The target is a cupin from Thioalkalivibrio.

Target sequence: MRVITQNEHEFHPMGSDSDLEVCMVREAENGGISGFIRIRKGATLPRHRHIDAEETYMIKGRMDLGDGRIAQAGDYLVMDPDEVHEMVAMEDSLFFVTAHKGVEWL

Starting nanobody, numbered sequentially along the chain: QVQLQESGGGLVQAGGSLRLSCAASGGNLHFYTVGWFRQAPGKEREFVAASKGLIRKTYYADSVRGRFTISRDNAKNTVYLEMNSLKPEDTAVYYCAAGLFGVYDVSDPSGYAFWGQGTQVTVSS

Backbone model:
Amino acid sequence: MRVITQNEHEFHPMGSDSDLEVCMVREAENGGISGFIRIRKGATLPRHRHIDAEETYMIKGRMDLGDGRIAQAGDYLVMDPDEVHEMVAMEDSLFFVTAHKGVEWL
Amino acid sequence: QVQLQESGGGLVQAGGSLRLSCAASGGNLHFYTVGWFRQAPGKEREFVAASKGLIRKTYYADSVRGRFTISRDNAKNTVYLEMNSLKPEDTAVYYCAAGLFGVYDVSDPSGYAFWGQGTQVTVSS
Repeated sequence: MRVITQNEHEFHPMGSDSDLEVCMVREAENGGISGFIRIRKGATLPRHRHIDAEETYMIKGRMDLGDGRIAQAGDYLVMDPDEVHEMVAMEDSLFFVTAHKGVEWL
Repeated sequence: QVQLQESGGGLVQAGGSLRLSCAASGGNLHFYTVGWFRQAPGKEREFVAASKGLIRKTYYADSVRGRFTISRDNAKNTVYLEMNSLKPEDTAVYYCAAGLFGVYDVSDPSGYAFWGQGTQVTVSS
């Protein structure tokens, strides 16, 4: 059993701005990840294609999913393999993601 | 903001060795996939080597396997590329790059968000 406590969480920038940051708690060779994503209101999670299914749990905030739906705190999402999307933060947001394989950034 | 600075390039005779350094500020490279890419004049940028710090995994292009070694010094927030048995074909500008989230294919430059400005390596015959 491995435990990574809340006090051990380190957020690191994913792009040139600090509006989008990731705290990875697990990584695999093929880019599979478990981690927390923190994103400022108005910032975009850039367009990407999923290689494998990804599960996401919304902890805080609201995200525009790009298809007219909005995810908010308490919501659970599953992205299917080959799905392409981007998401925009409507509020400062925090969510947990986990997937067995990474994504293709487009 | 993560900033990357390469150093250690230069002119070397075939069969010689160089060590390139990629020093970072604004982010802890331990949590990033760090890749080395190179580009010769008139050619497309090609993958050389990569390291995933969290899982301690390294990756090499076939053309450099056995000759190049990627390593890390987390205390200095620096990644190295040790290049041995250099060939004229290794002549290029070498770029360090970092990608954080979900880098599926380490050889794909689009997975890397941060790039250094490059350091020239010239191997004379």

All structures and outcomes here come from computation, and none has been measured.

## Trial 1: I55N

The binder's Ile55, in CDR2, rests against the target's Glu27, Ala28 and Glu29. The I55N substitution is predicted to reduce affinity and is dropped. Asn55 hydrogen-bonds to Glu27 and Ala28, but it and three binder neighbours lose contact with Glu29. The new bonds probably do not repay the lost packing.

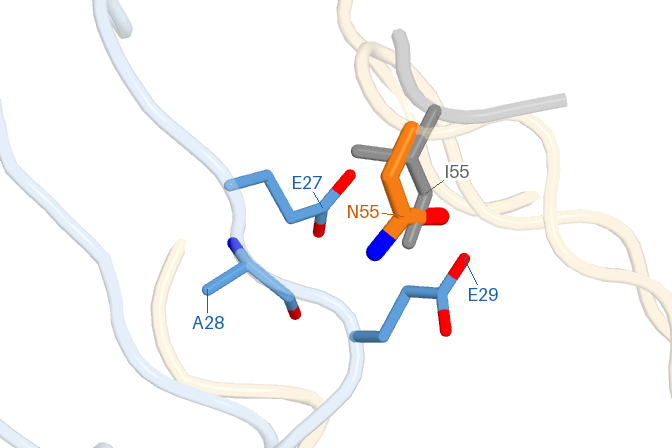
I55N beside Glu27, Ala28 and Glu29, with the old side chain gray, the new one orange and target residues blue. Each close-up shows one of several predicted models, with close polar atoms joined by dashes; a bond that most other predictions lack is treated as absent in the text.

## Trial 2: L100I+F114L

In CDR3, Leu100 contacts the target's His12, Met14 and Val22, and Phe114 lies along its Pro13, Met14 and Gly15. The L100I+F114L change helps predicted binding and becomes the running best. Ile100 exchanges His12 for Met24, a more uniformly nonpolar setting, while Leu114 shifts to Gly15 and Ser16. This trial cannot divide the credit.

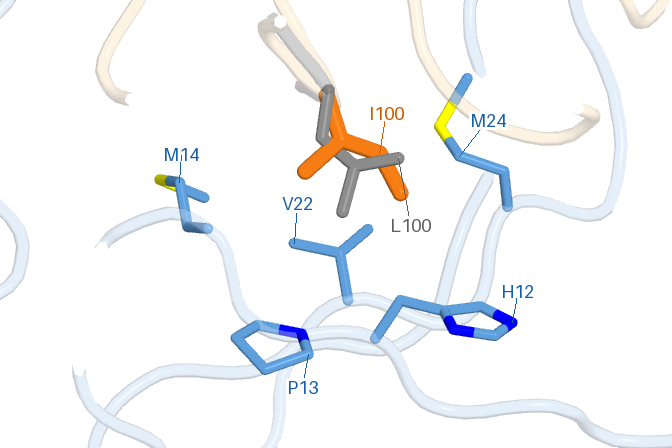
L100I among the target's His12, Met14, Val22 and Met24.

## Trial 3: F101D+S110N

CDR3's Phe101 sits among the target's Val22, Met24, Ile33, Ile37 and Val97, with a backbone hydrogen bond to Trp105, which binder Ser110 only grazes. In the predictions, F101D+S110N severely compromises binding and is dropped. No reliable pose emerges. Burying a carboxylate in a hydrophobic pocket is the likelier cause, though neither substitution is isolated here.

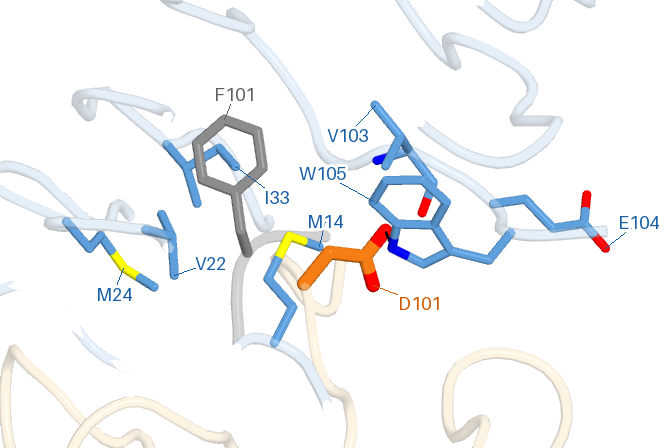
F101D with the target's Val22, Met24, Ile33 and Trp105.

## Trial 4: A113F

Ala113, in CDR3, scarcely reaches the target's Met14 and Gly15. Predicted binding strength for the A113F variant is higher than for the running best, which it replaces. Phe113 packs against Met14, Pro46 and Trp105, so the ring probably covers nonpolar surface that a methyl group leaves exposed.

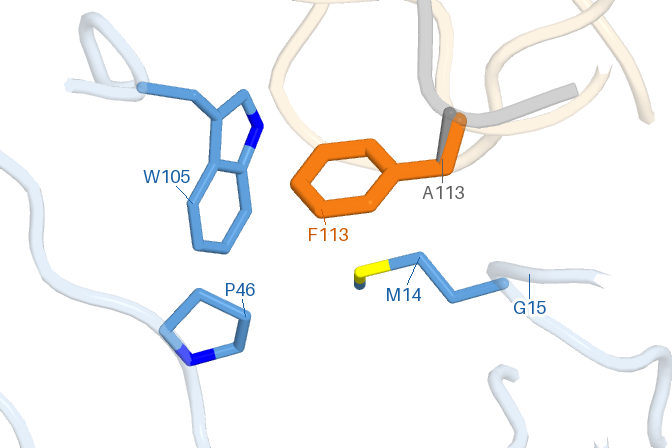
A113F near the target's Met14, Gly15, Pro46 and Trp105.

## Trial 5: L54I+I100N

CDR2's Leu54 leans on the target's Met24, and binder Ile100 on Met14, Val22 and Met24. L54I+I100N appears detrimental to predicted binding and is not kept. Ile54 only brushes Met24 and Glu27, and Asn100 leaves its nonpolar partners for Trp105. Both loosen the packing around Met24, so either could be responsible.

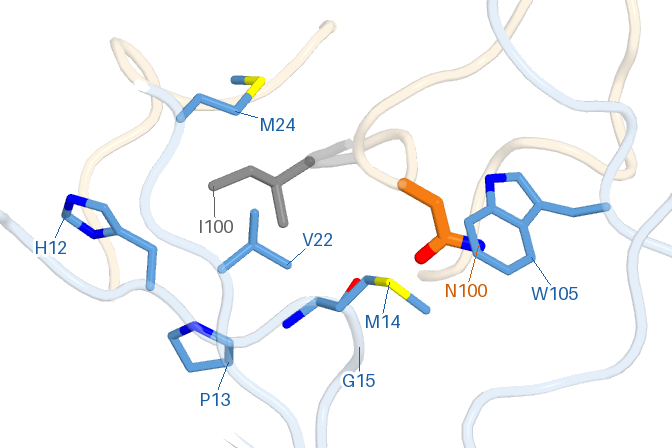
I100N with the target's Met14, Val22, Met24 and Trp105.

## Trial 6: L114M

The binder's Leu114 lies against the target's Gly15 and Ser16. The L114M substitution is about neutral with respect to predicted affinity, and leucine stays. Methionine touches the same residues, suggesting that this loop accepts either similarly sized nonpolar side chain.

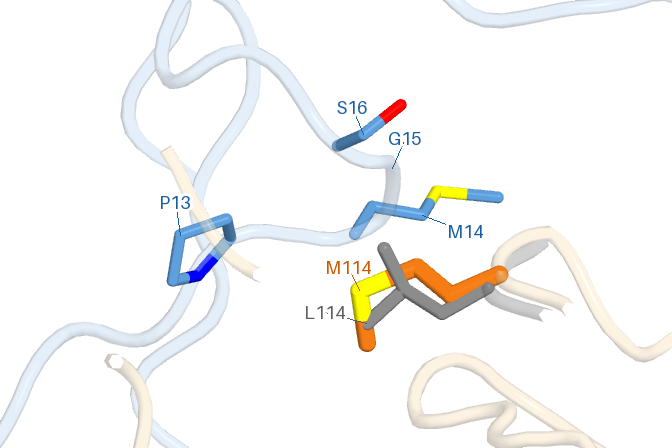
L114M beside the target's Gly15 and Ser16.

## Trial 7: Y32G

Tyr32, in CDR1, packs against the target's His12 and hydrogen-bonds to the Pro13 backbone. The Y32G change badly hurts predicted binding and is dropped. Gly32 loses both interactions and merely grazes Met24, and the salt bridge from binder Lys52 to target Glu27 also disappears. The tyrosine may help seat the whole nanobody.

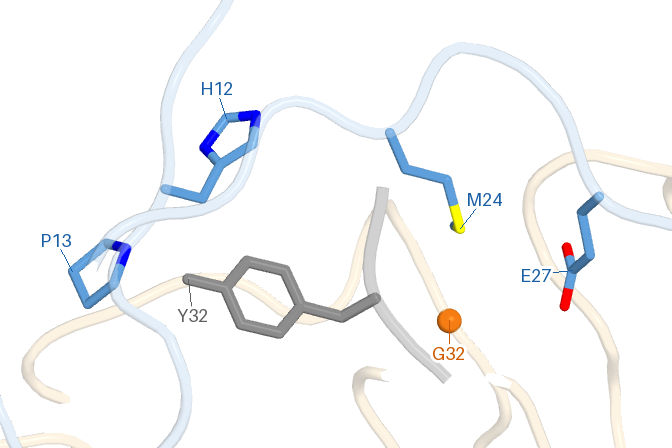
Y32G with the target's His12, Pro13, Met24 and Glu27.

## Trial 8: G102S

The binder's Gly102, in CDR3, makes only glancing contact with the target's Ile33, Val103 and Trp105. In the predictions, G102S boosts binding and joins the running best. Ser102 hydrogen-bonds to the Val103 backbone and takes over the backbone bond to Trp105 from binder Phe101. Its small hydroxyl seems suited to this strand, and replacing glycine may also steady the loop.

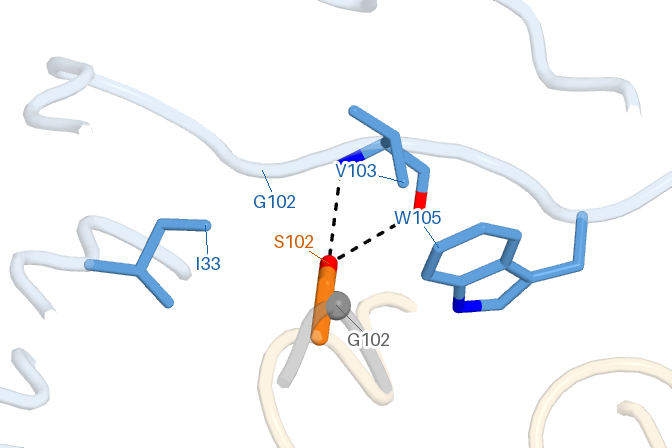
G102S beside the target's Ile33, Val103 and Trp105.

## Trial 9: I100M+F101Y

The binder's Ile100 contacts the target's Met14, Val22 and Met24, while Phe101 occupies the adjoining hydrophobic pocket. Predicted binding strength for the I100M+F101Y variant is lower than for the running best, which stands. Met100 trades Met14 for His12. Tyr101 keeps most pocket contacts, reaches Leu45 and hydrogen-bonds to Glu54. The contacts do not explain the decline, though burying a hydroxyl or adding a flexible methionine could be costly.

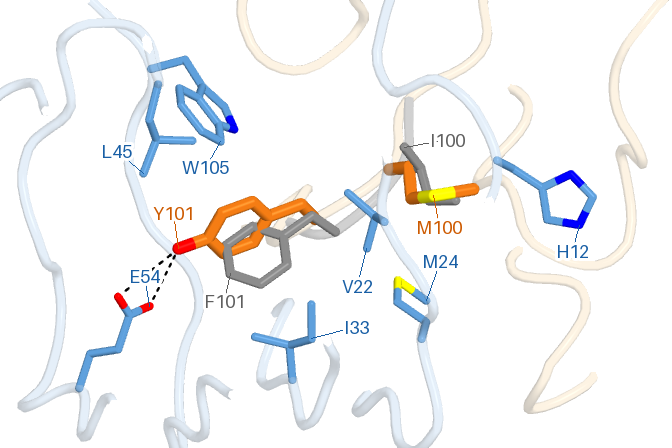
I100M+F101Y with the target's His12, Val22, Met24, Leu45 and Glu54.

## Trial 10: I55H

The binder's Ile55 still covers the target's Glu27, Ala28 and Glu29. I55H appears detrimental to predicted binding and is set aside. His55 touches the same residues, but binder Lys57 loses its salt bridge to Glu29. Together with I55N, this suggests that an aliphatic side chain fits this acidic stretch better than a polar one, perhaps by resting on the glutamates' carbon stems.

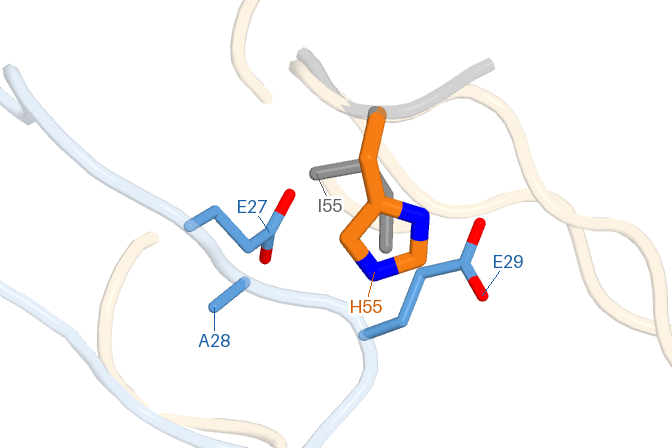
I55H against the target's Glu27, Ala28 and Glu29.

## Trial 11: S102D+Y104K

In CDR3, Ser102 hydrogen-bonds to the target's Val103 and Trp105, and Tyr104 packs against its Gly31, Ile51 and Lys101. The S102D+Y104K substitutions sharply reduce predicted affinity and are dropped. The variant cannot be placed with confidence. Aspartate cannot donate serine's side-chain hydrogen bond, and lysine replaces a ring with a positive charge near target Lys101. Either or both may be the cause.

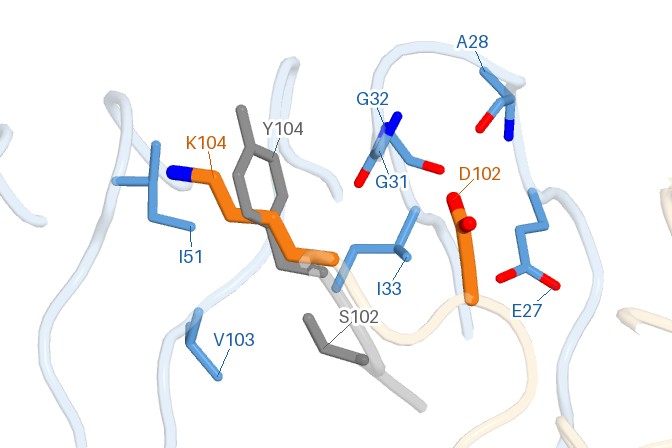
S102D+Y104K laid onto the earlier design's pose, near the target's Gly31, Ile33, Ile51 and Val103.

## Trial 12: Y104Q

This trial alters only Tyr104, the binder's contact with target Gly31, Ile51 and Lys101. The Y104Q change greatly hurts predicted binding and is not kept. Gln104 retains Ile51 and hydrogen-bonds to the Lys101 backbone, but loses Gly31, while binder Phe101 comes away from target Trp105. A broad aromatic face seems worth more here than an extra hydrogen bond.

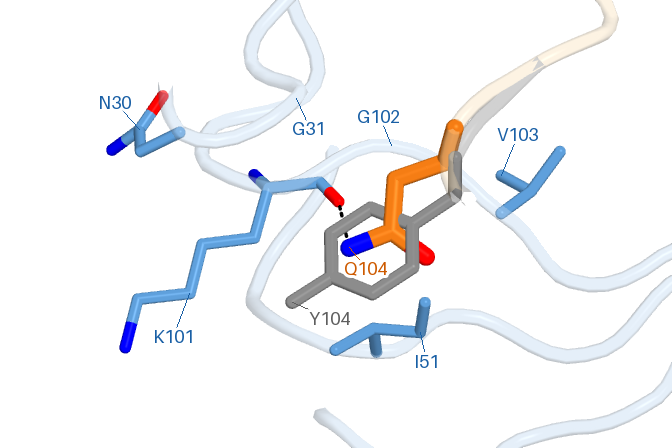
Y104Q among the target's Gly31, Ile51 and Lys101.

## Trial 13: S110N

Ser110, in CDR3, lies just within reach of the target's Trp105. In the predictions, S110N is roughly neutral, so serine stays. Asn110 is equally peripheral. Although the running best has changed since trial 3, this points to F101D as the main cause of that large loss.

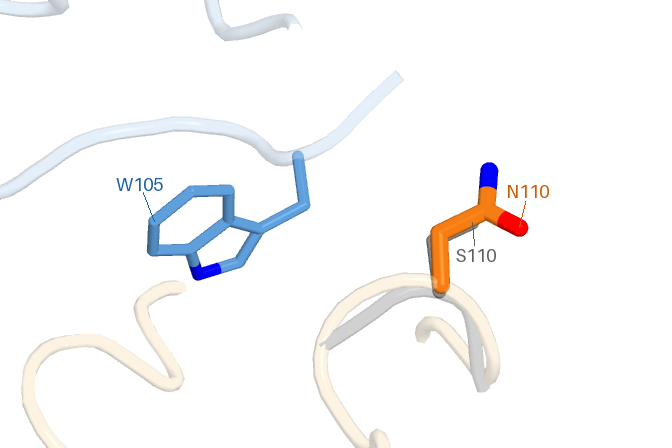
S110N near the target's Trp105.

## Trial 14: I100L

I100L restores the starting residue where binder Ile100 meets the target's Met14, Val22 and Met24. Predicted binding strength for this variant is lower than for the running best, so isoleucine stays. Leu100 keeps those partners and adds His12, but binder Phe101 loses its packing against target Trp105. Isoleucine's shape may position the neighbouring ring better, and it probably contributed to the gain in trial 2.

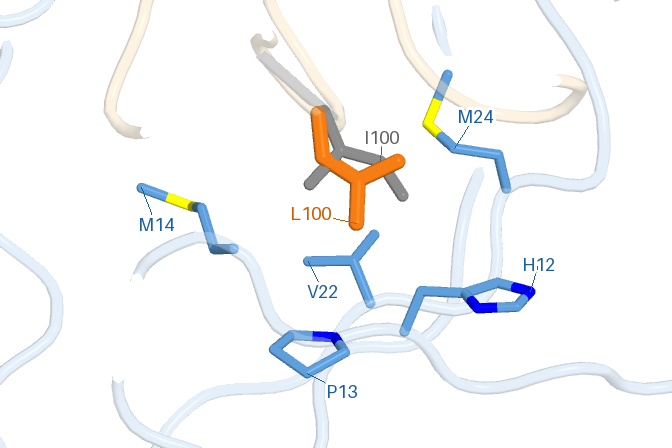
I100L with the target's His12, Met14, Val22 and Met24.

## Trial 15: Y32H+I100V

The binder's Tyr32 holds the target's His12 and Pro13, and Ile100 covers Met14, Val22 and Met24. Y32H+I100V appears highly detrimental to predicted binding and is dropped. No dependable pose is found. Both side chains shrink, so histidine may fall short of the Pro13 backbone and valine may leave a gap, but their effects cannot be separated.

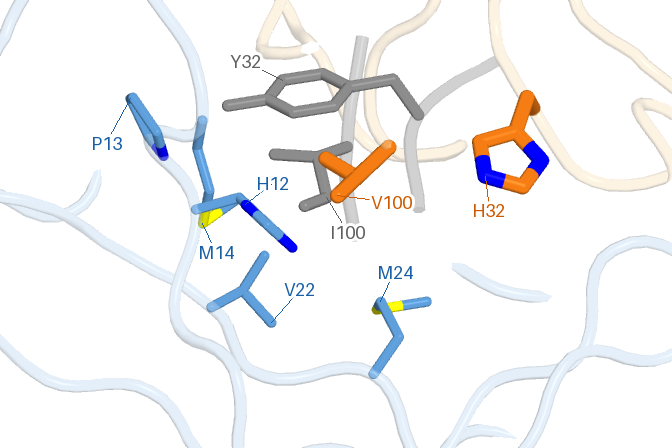
Y32H+I100V near the target's His12, Pro13, Met14, Val22 and Met24.

## Trial 16: Y32S+I55N

This pair replaces binder Tyr32, at the target's His12 and Pro13, and binder Ile55, at Glu27 through Glu29. The Y32S+I55N substitutions greatly reduce predicted affinity and are not kept. The pose is too uncertain to read. I55N alone caused a smaller decline on the starting design, so losing the tyrosine probably adds to the damage.

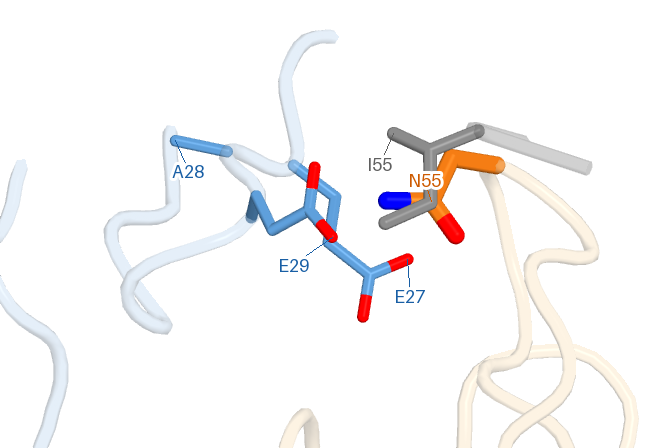
I55N beside the target's Glu27, Ala28 and Glu29.

## Trial 17: K57R+F101I

CDR2's Lys57 forms a salt bridge with the target's Glu29, and binder Phe101 reaches Val97 and Trp105 in the hydrophobic pocket. The K57R+F101I change hurts predicted binding and is dropped. Arg57 preserves the bridge, whereas Ile101 keeps the other pocket contacts but loses Val97. Incomplete filling is the likelier explanation, though arginine is not tested alone.

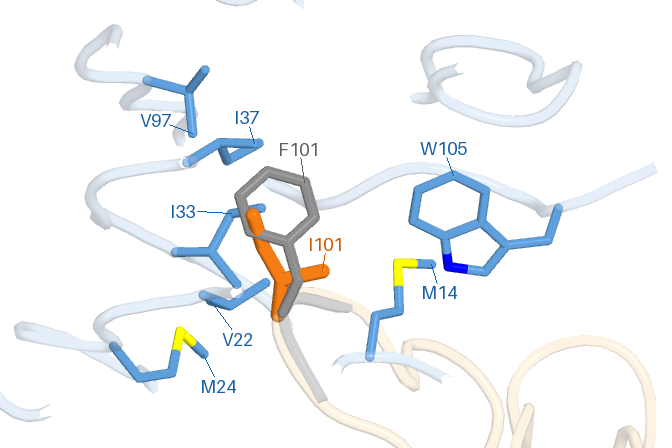
F101I among the target's Val22, Met24, Ile33, Ile37, Val97 and Trp105.

## The overall best

The best design, from trial 8, carries L100I+G102S+A113F+F114L. It is predicted to bind far better than the start, and its modelled interface is confident.

Final sequence: QVQLQESGGGLVQAGGSLRLSCAASGGNLHFYTVGWFRQAPGKEREFVAASKGLIRKTYYADSVRGRFTISRDNAKNTVYLEMNSLKPEDTAVYYCAAGIFSVYDVSDPSGYFLWGQGTQVTVSS

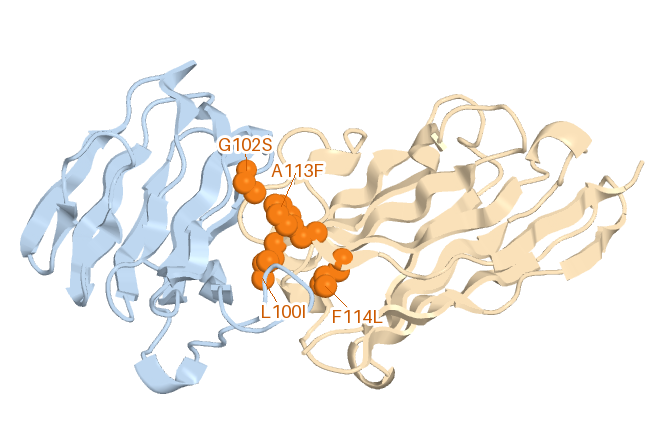
The whole final complex, with the target pale blue, the binder pale orange and side chains that differ from the start as orange spheres.

## What this target wants

The predictions favor a hydrophobic CDR3 core. Binder Phe101 fills the pocket lined by the target's Val22, Met24, Ile33, Ile37, Val97 and Trp105. Beside it, isoleucine is preferred to leucine at binder position 100, and Phe113 covers target Met14, Pro46 and Trp105. Binder position 102 favors serine, which hydrogen-bonds to the target's Val103 backbone.

Around that core, the predictions favor keeping binder Tyr32 against target His12 and Pro13, and binder Tyr104 against target Gly31, Ile51 and Lys101. In CDR2, they favor aliphatic Ile55, with Lys52 and Lys57 paired to the target's Glu27 and Glu29. Binder position 110 accepts serine or asparagine, and 114 leucine or methionine.

They argue against charges at binder positions 101, 102 and 104, although those were tried only in paired substitutions. They also disfavor shrinking Tyr32, Phe101 or Tyr104, and trading close packing for a new hydrogen bond.